Recognition of maize CFM3 by an antibody Fv

The target is the CRM domain of the chloroplastic/mitochondrial CRM-domain containing factor CFM3 from Zea mays.

Target sequence: ETITDEERFMFRKLGLRMKAFLLLGRRGVFDGTIENMHLHWKYRELVKILVKAKSFADVKRIALSLEAESGGILVSVDKVSKGYAIVVFRGKNYRRPSSLR

Starting antibody Fv, numbered sequentially along each chain: VH: QVQLVESGGGVVRPGRSLRLSCAASGFTFSSYGMNWVRQAPGKGLEWVAYISDSGSYKYYRDSVKGRFTISRDDSKNTLYLQMNSLRTEDTAVYYCARQKISYNSEGFSFMLLLVWGLGTTVTVSS VL: DIVMTQSPLSLSVTPGEPASISCRSSQSLLLSDGNTYLDWYLQKPGHSPQLLIYLVSNRASGVPDRFSGSGSGTEYTLKISRVEAEDVGVYYCMQSVQITLTFGQGTKLEIK

Modelled complex:
């Protein structure tokens, strides 16, 4: 499943205005992170995750892990005042995975 | 010969409605997001509304939210702006503009407004 | 919304002389992708706007190299090294870091 260039750009602009739903430290993805993303996706198409990291390369690595593990679509990685923001879209035909409570 | 042509402007009294059209030709209309931008007489440019390529996502400046509706009919290659409850401050030339997504050398997207229509004039006066 | 403030709002220039237009944003237009989302448009008398400069300093296709853009953070400048009669019109800066696009007030350039 993919999104168009227009959709990606638009989702990025929308995501930058959102309050961060999750905060990740320098250790990155941990137990429950994916569960929390799917909890958020019950009510909103986009999830914004704030990551405190020192480099763009580290944040991009975390973002790709989030995309792969959640089954979502990575929209953007952007620098913000307190680190980096990762925006992930749940997908156009989103269904909550049966393996989650 | 990429082209956008607006129509539907006119002179109306406050509280009335108008529907603007923007006819597109020379490109695959359904692949592009679209914007309306207006310009009051003797004033600067003011963004009004955006609609995504799919038509599923619409966004408005605060001063027109609830009164204006942007829409598209891809089968007719036409963008619309339905303007209800018009006010004198809505008096302007209205342009449609095609949103083109381009990429920098690192693969990050940005937008350009390269293609603008000719404009259609809306005058709201008592 | 991000407020864009231009100065001067009007200028008269002798042909062949340089011109400089400033634009200030209420917040930074730089994102982590390395792009600064500041564009310049020219609206010639009787015409719709046309893109001149995108992402601070990149000339759009067909724009003469006497036009140049610079700046960073919240302050940006458009320069015309040698003004020609065809350069008359109103110049606008615009930010596209948000969905809500905002333009400066415009700078009217006239020939003396």

Every structure and outcome here reflects a computational prediction of the interface, not a laboratory measurement.

Step 1. With heavy-chain D53N/Q99S, predicted affinity falls sharply from the starting design. Heavy-chain D53 originally hydrogen-bonds to target T4 and rests against target E6, close to the like charge of target E7, while heavy-chain Q99 only grazes target E6 and F9. The edited antibody cannot be placed on the target with confidence, so there are no new contacts to explain the loss or to assign it to either edit. The starting design remains the baseline.

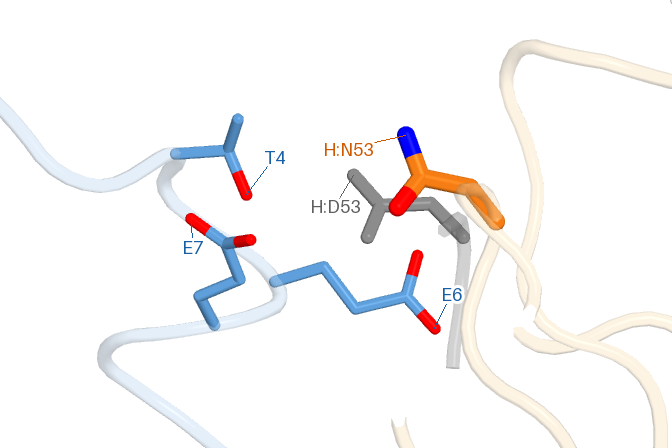
Heavy-chain D53N is shown with target T4, E6 and E7, the old side chain in gray, the new one in orange and the target residues in blue. Dashes in these pictures mark polar contacts in a single prediction; the text counts only contacts that most of the models share.

Step 2. Heavy-chain S56D/light-chain Q98E is predicted to be slightly helpful. Heavy-chain S56 has no steady partner, whereas the aspartate forms a salt bridge with target K92, despite lying near the negative target E7. Light-chain Q98 merely brushes target K13 and R17, whereas the glutamate lies against R17 and pairs with its charge. Each new carboxylate thus meets a basic residue, a plausible source of the gain, though their shares cannot be separated. Both edits enter the baseline.

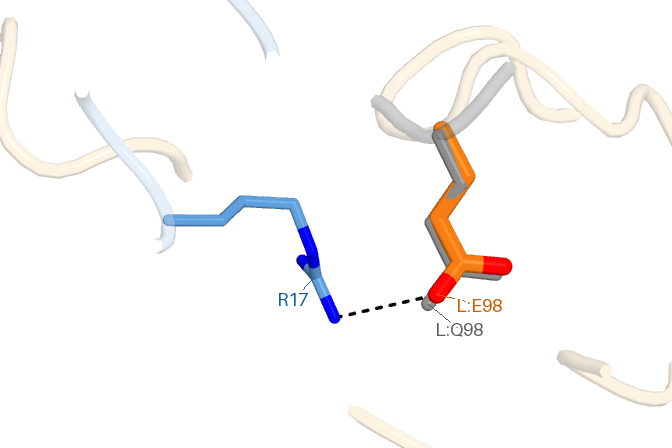
Light-chain Q98E is shown with target R17, the old binder laid onto the new pose.

Step 3. For heavy-chain Y32H/D56S, predicted affinity falls. Heavy-chain position 32 makes only glancing contact with target E6 as either tyrosine or histidine. Returning heavy-chain position 56 to serine removes the salt bridge to target K92. The antibody also shifts on the target, and heavy-chain S54 loses its hydrogen bond to target E7. The missing bridge is the more obvious explanation, but the histidine may contribute. Neither edit is kept.

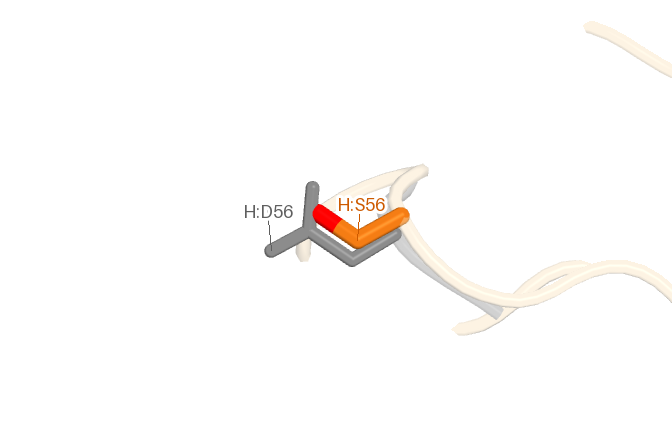
Heavy-chain D56S is shown with the old binder laid onto the new pose and no target residue near enough to draw.

Step 4. With heavy-chain Q99R/light-chain S32I, predicted affinity rises slightly. In the baseline, heavy-chain Q99 of CDR-H3 hydrogen-bonds to target E6; arginine makes this a salt bridge and lies against target E6 and F9. In CDR-L1, light-chain S32 gives up a hydrogen bond to the backbone of target L16, and isoleucine settles against target L16 and V80. One edit matches a charge and the other a nonpolar patch, so either could account for the gain. Both are carried forward.

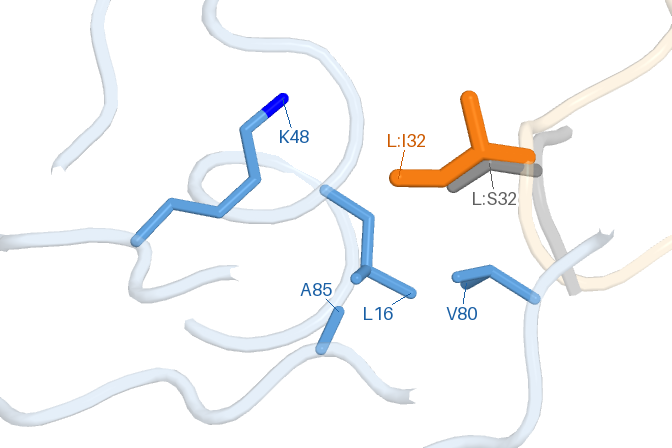
Light-chain S32I is shown among target L16, K48, V80 and A85.

Step 5. Heavy-chain R99L/I101R is predicted to be very harmful. Leucine at heavy-chain position 99 cannot pair with the charge of target E6 and scarcely reaches it. At heavy-chain position 101, isoleucine sits against target E6 and F9, whereas arginine forms a salt bridge with target D5 instead. Both positions therefore lose contact with the aromatic F9, which suggests that a new ion pair is a poor substitute for close packing on this helix. The baseline is unchanged.

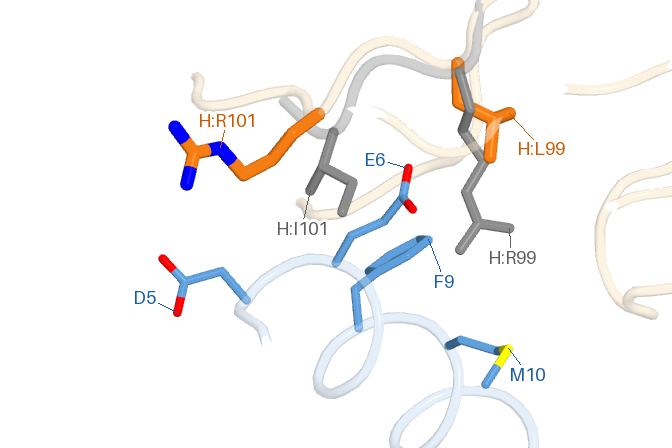
Heavy-chain R99L/I101R is shown with target D5, E6, F9 and M10.

Step 6. When heavy-chain D53N is made alone, predicted affinity falls. Asparagine keeps the hydrogen bond to target T4 and the contacts with target T4 and E6, and it removes a negative charge near target E7, so the local contacts do not explain the result. Farther away, heavy-chain R99 loses its salt bridge to target E6, and light-chain D33 its packing against target R12, so the cost may be indirect. The baseline keeps the aspartate.

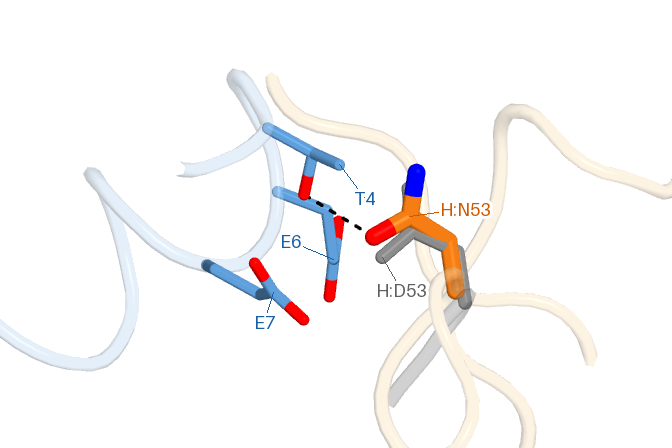
Heavy-chain D53N is shown beside target T4, E6 and E7.

Step 7. For heavy-chain S109L/light-chain V97Q, predicted affinity falls steeply. Heavy-chain position 109 touches target F9 as either serine or leucine, while light-chain position 97 exchanges packing against target R17 for a hydrogen bond to it. Elsewhere, packing is lost between heavy-chain Y57 and target M10, light-chain L31 and target R17, and light-chain D33 and target R12. The longer side chains may disturb the seating of both chains, although neither edit is tested alone. Both are discarded.

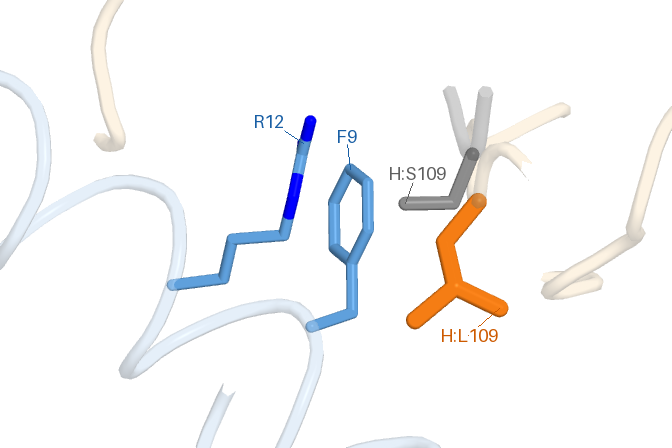
Heavy-chain S109L is shown with target F9 and R12.

Step 8. Heavy-chain S52T/S54T is predicted to be helpful. Each edit adds a methyl group to CDR-H2 and preserves a hydroxyl. Heavy-chain S52 only skims target E7, but threonine there reaches the nonpolar target M10. Heavy-chain T54 retains the serine's hydrogen bond to target E7 and also presses against that residue, as heavy-chain Y57 ceases to do. The pair probably fills space at the interface without sacrificing polar bonding, and it joins the baseline.

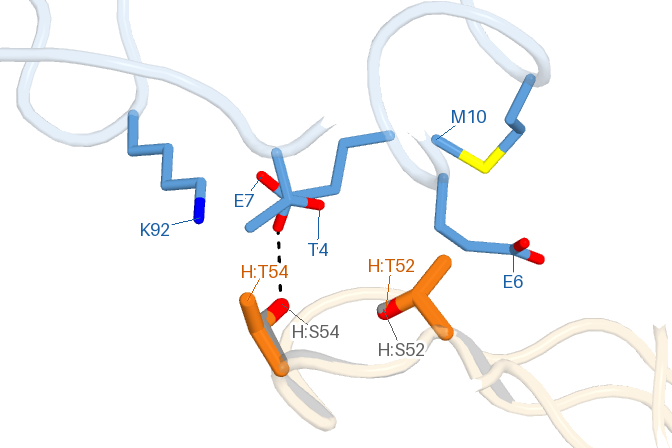
Heavy-chain S52T/S54T is shown with target T4, E6, E7, M10 and K92.

Step 9. When heavy-chain F108Q is made alone, predicted affinity rises. The phenylalanine has only marginal contact with target R12, and the glutamine is similarly loose beside target R12 and D78. A polar amide may suit these charged neighbours better than an aromatic ring with little to cover. The benefit could also be indirect, since heavy-chain T52 now meets target E6 and light-chain I99 meets target K13. The edit is carried forward.

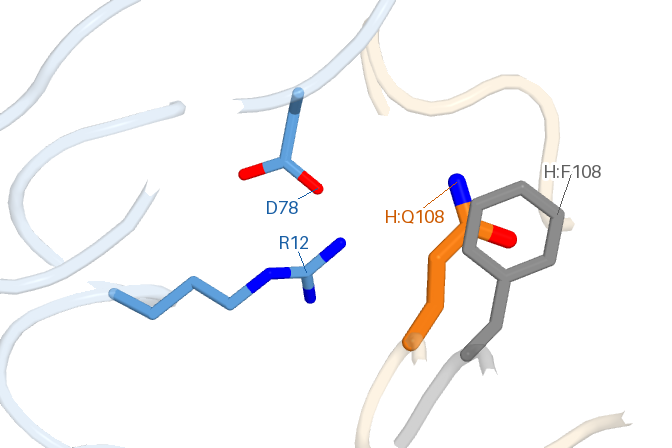
Heavy-chain F108Q is shown with target R12 and D78.

Step 10. Heavy-chain D56R/light-chain Y37W is predicted to be harmful. Reversing the charge at heavy-chain position 56 replaces the salt bridge to target K92 with one to target E7, while K92 stays in contact through packing and a backbone hydrogen bond. Light-chain W37 keeps the tyrosine's contact with target K13 and adds target F9. However, heavy-chain Y50 and T52 lose their packing against target E6, and heavy-chain Y57 its hydrogen bond to target E45. These losses may outweigh the additions, but the contacts do not settle the cause. The baseline stands.

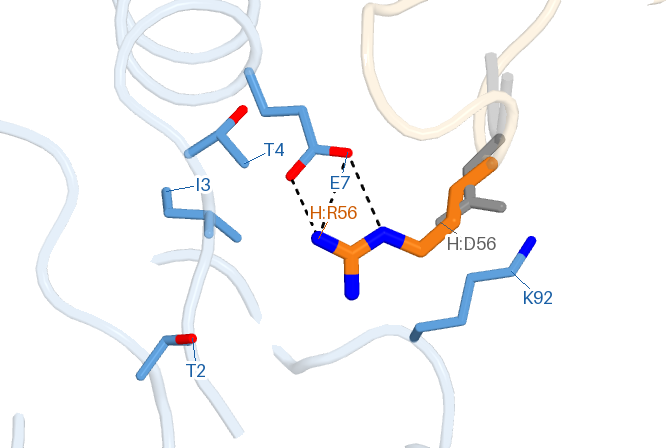
Heavy-chain D56R is shown with target T2, I3, T4, E7 and K92.

Step 11. With light-chain V97I/E98Q, predicted affinity holds about level. In CDR-L3, light-chain V97 by now hardly reaches target K13 and R17, and the larger isoleucine rests against R17. Glutamine at light-chain position 98 loses the salt bridge to that arginine and most of its contact. Either the new packing offsets the loss, or the bridge contributes little. The edits are not adopted.

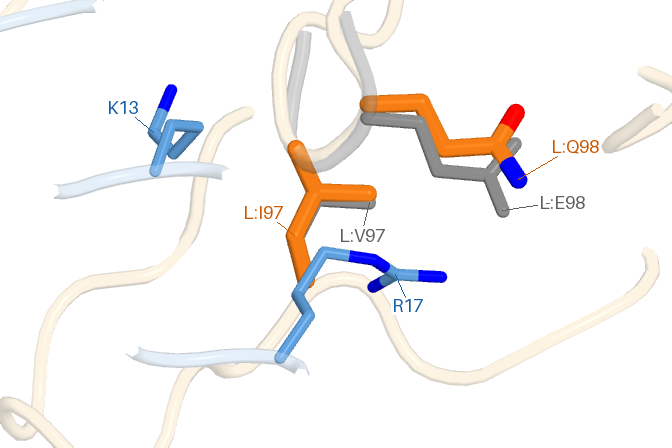
Light-chain V97I/E98Q is shown with target K13 and R17.

Step 12. Light-chain I32S/E98L is predicted to be harmless, with no clear gain. Serine at light-chain position 32 keeps the contact with target V80 but loses target L16. Leucine at light-chain position 98 still lies against target R17, without the salt bridge. Together with step 11, this suggests that the charge at position 98 is dispensable, and the isoleucine at position 32 also appears replaceable. The baseline retains light-chain I32 and E98.

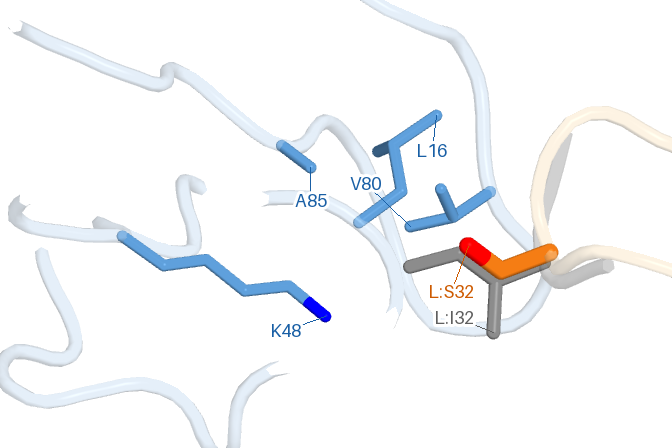
Light-chain I32S is shown among target L16, K48, V80 and A85.

Step 13. For light-chain L31M/Y37W, predicted affinity falls. Light-chain L31 spans target K13, L16 and R17, whereas methionine misses L16. Tryptophan at light-chain position 37 again adds target F9 to the contact with target K13. Meanwhile, light-chain D33 loses target L16, and heavy-chain T52 loses target E6 and M10. Both steps containing this tryptophan fare worse, so its bulk may unsettle the interface, though it is never tested alone. Neither edit is kept.

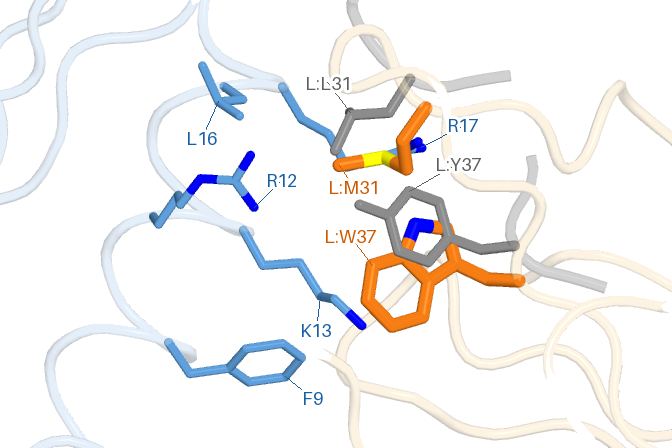
Light-chain L31M/Y37W is shown with target F9, R12, K13, L16 and R17.

Step 14. With heavy-chain R99T/S109P, predicted affinity is essentially unchanged. Threonine at heavy-chain position 99 touches target E6 but cannot form the arginine's salt bridge. Proline at heavy-chain position 109 fits against target F9 and R12, which the serine only brushes, and heavy-chain G33 gains a backbone hydrogen bond to target E6. The bridge therefore seems nonessential, perhaps because the new contacts compensate. The baseline stays as it is.

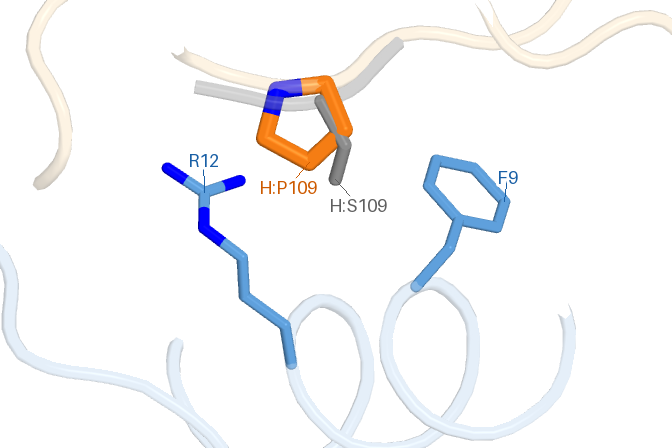
Heavy-chain S109P is shown with target F9 and R12.

The best design is the baseline reached in step 9, which carries heavy-chain S52T/S54T/S56D/Q99R/F108Q and light-chain S32I/Q98E. Its predicted affinity is far above that of the starting design, and its interface is modelled with confidence.

Final sequence: VH: QVQLVESGGGVVRPGRSLRLSCAASGFTFSSYGMNWVRQAPGKGLEWVAYITDTGDYKYYRDSVKGRFTISRDDSKNTLYLQMNSLRTEDTAVYYCARRKISYNSEGQSFMLLLVWGLGTTVTVSS VL: DIVMTQSPLSLSVTPGEPASISCRSSQSLLLIDGNTYLDWYLQKPGHSPQLLIYLVSNRASGVPDRFSGSGSGTEYTLKISRVEAEDVGVYYCMQSVEITLTFGQGTKLEIK

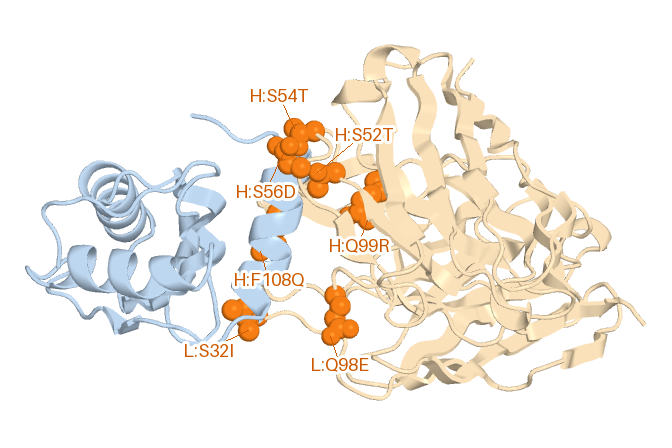
The whole final complex is shown with the target in pale blue, the binder in pale orange and the side chains that differ from the start as orange spheres.

The predictions favor a binder that follows the changing chemistry of the target's helical surface: acidic at E6 and E7, nonpolar at F9 and M10, and basic at R12, K13 and R17. At the acidic end, they favor hydrogen bonding combined with close packing, supplied by heavy-chain Y50, D53 and the T52/T54 pair, with acidic heavy-chain D56 facing target K92. Heavy-chain R99 pairs with target E6, although threonine serves about as well when accompanied by heavy-chain P109.

In the middle, the favored side chains are nonpolar or aromatic: heavy-chain I101 and M111 cover target F9, while heavy-chain Y57 and Y59 and light-chain I99 cover target M10. At the loosely engaged heavy-chain position 108, glutamine is preferred to phenylalanine. At the basic end, light-chain D33 pairs with target R12, and light-chain L31 and Y37 lie against target K13. Light-chain positions 32 and 98 appear more tolerant.

The predictions argue directly against heavy-chain D53N, even though it removes an apparent repulsion. With less certainty, since these edits come in pairs, they disfavor replacing heavy-chain D56, trading the packing of heavy-chain I101 for a charge, and introducing heavy-chain L109 or light-chain M31, W37 or Q97. On this target, a new contact is a poor guide to predicted affinity unless the rest of the interface stays seated.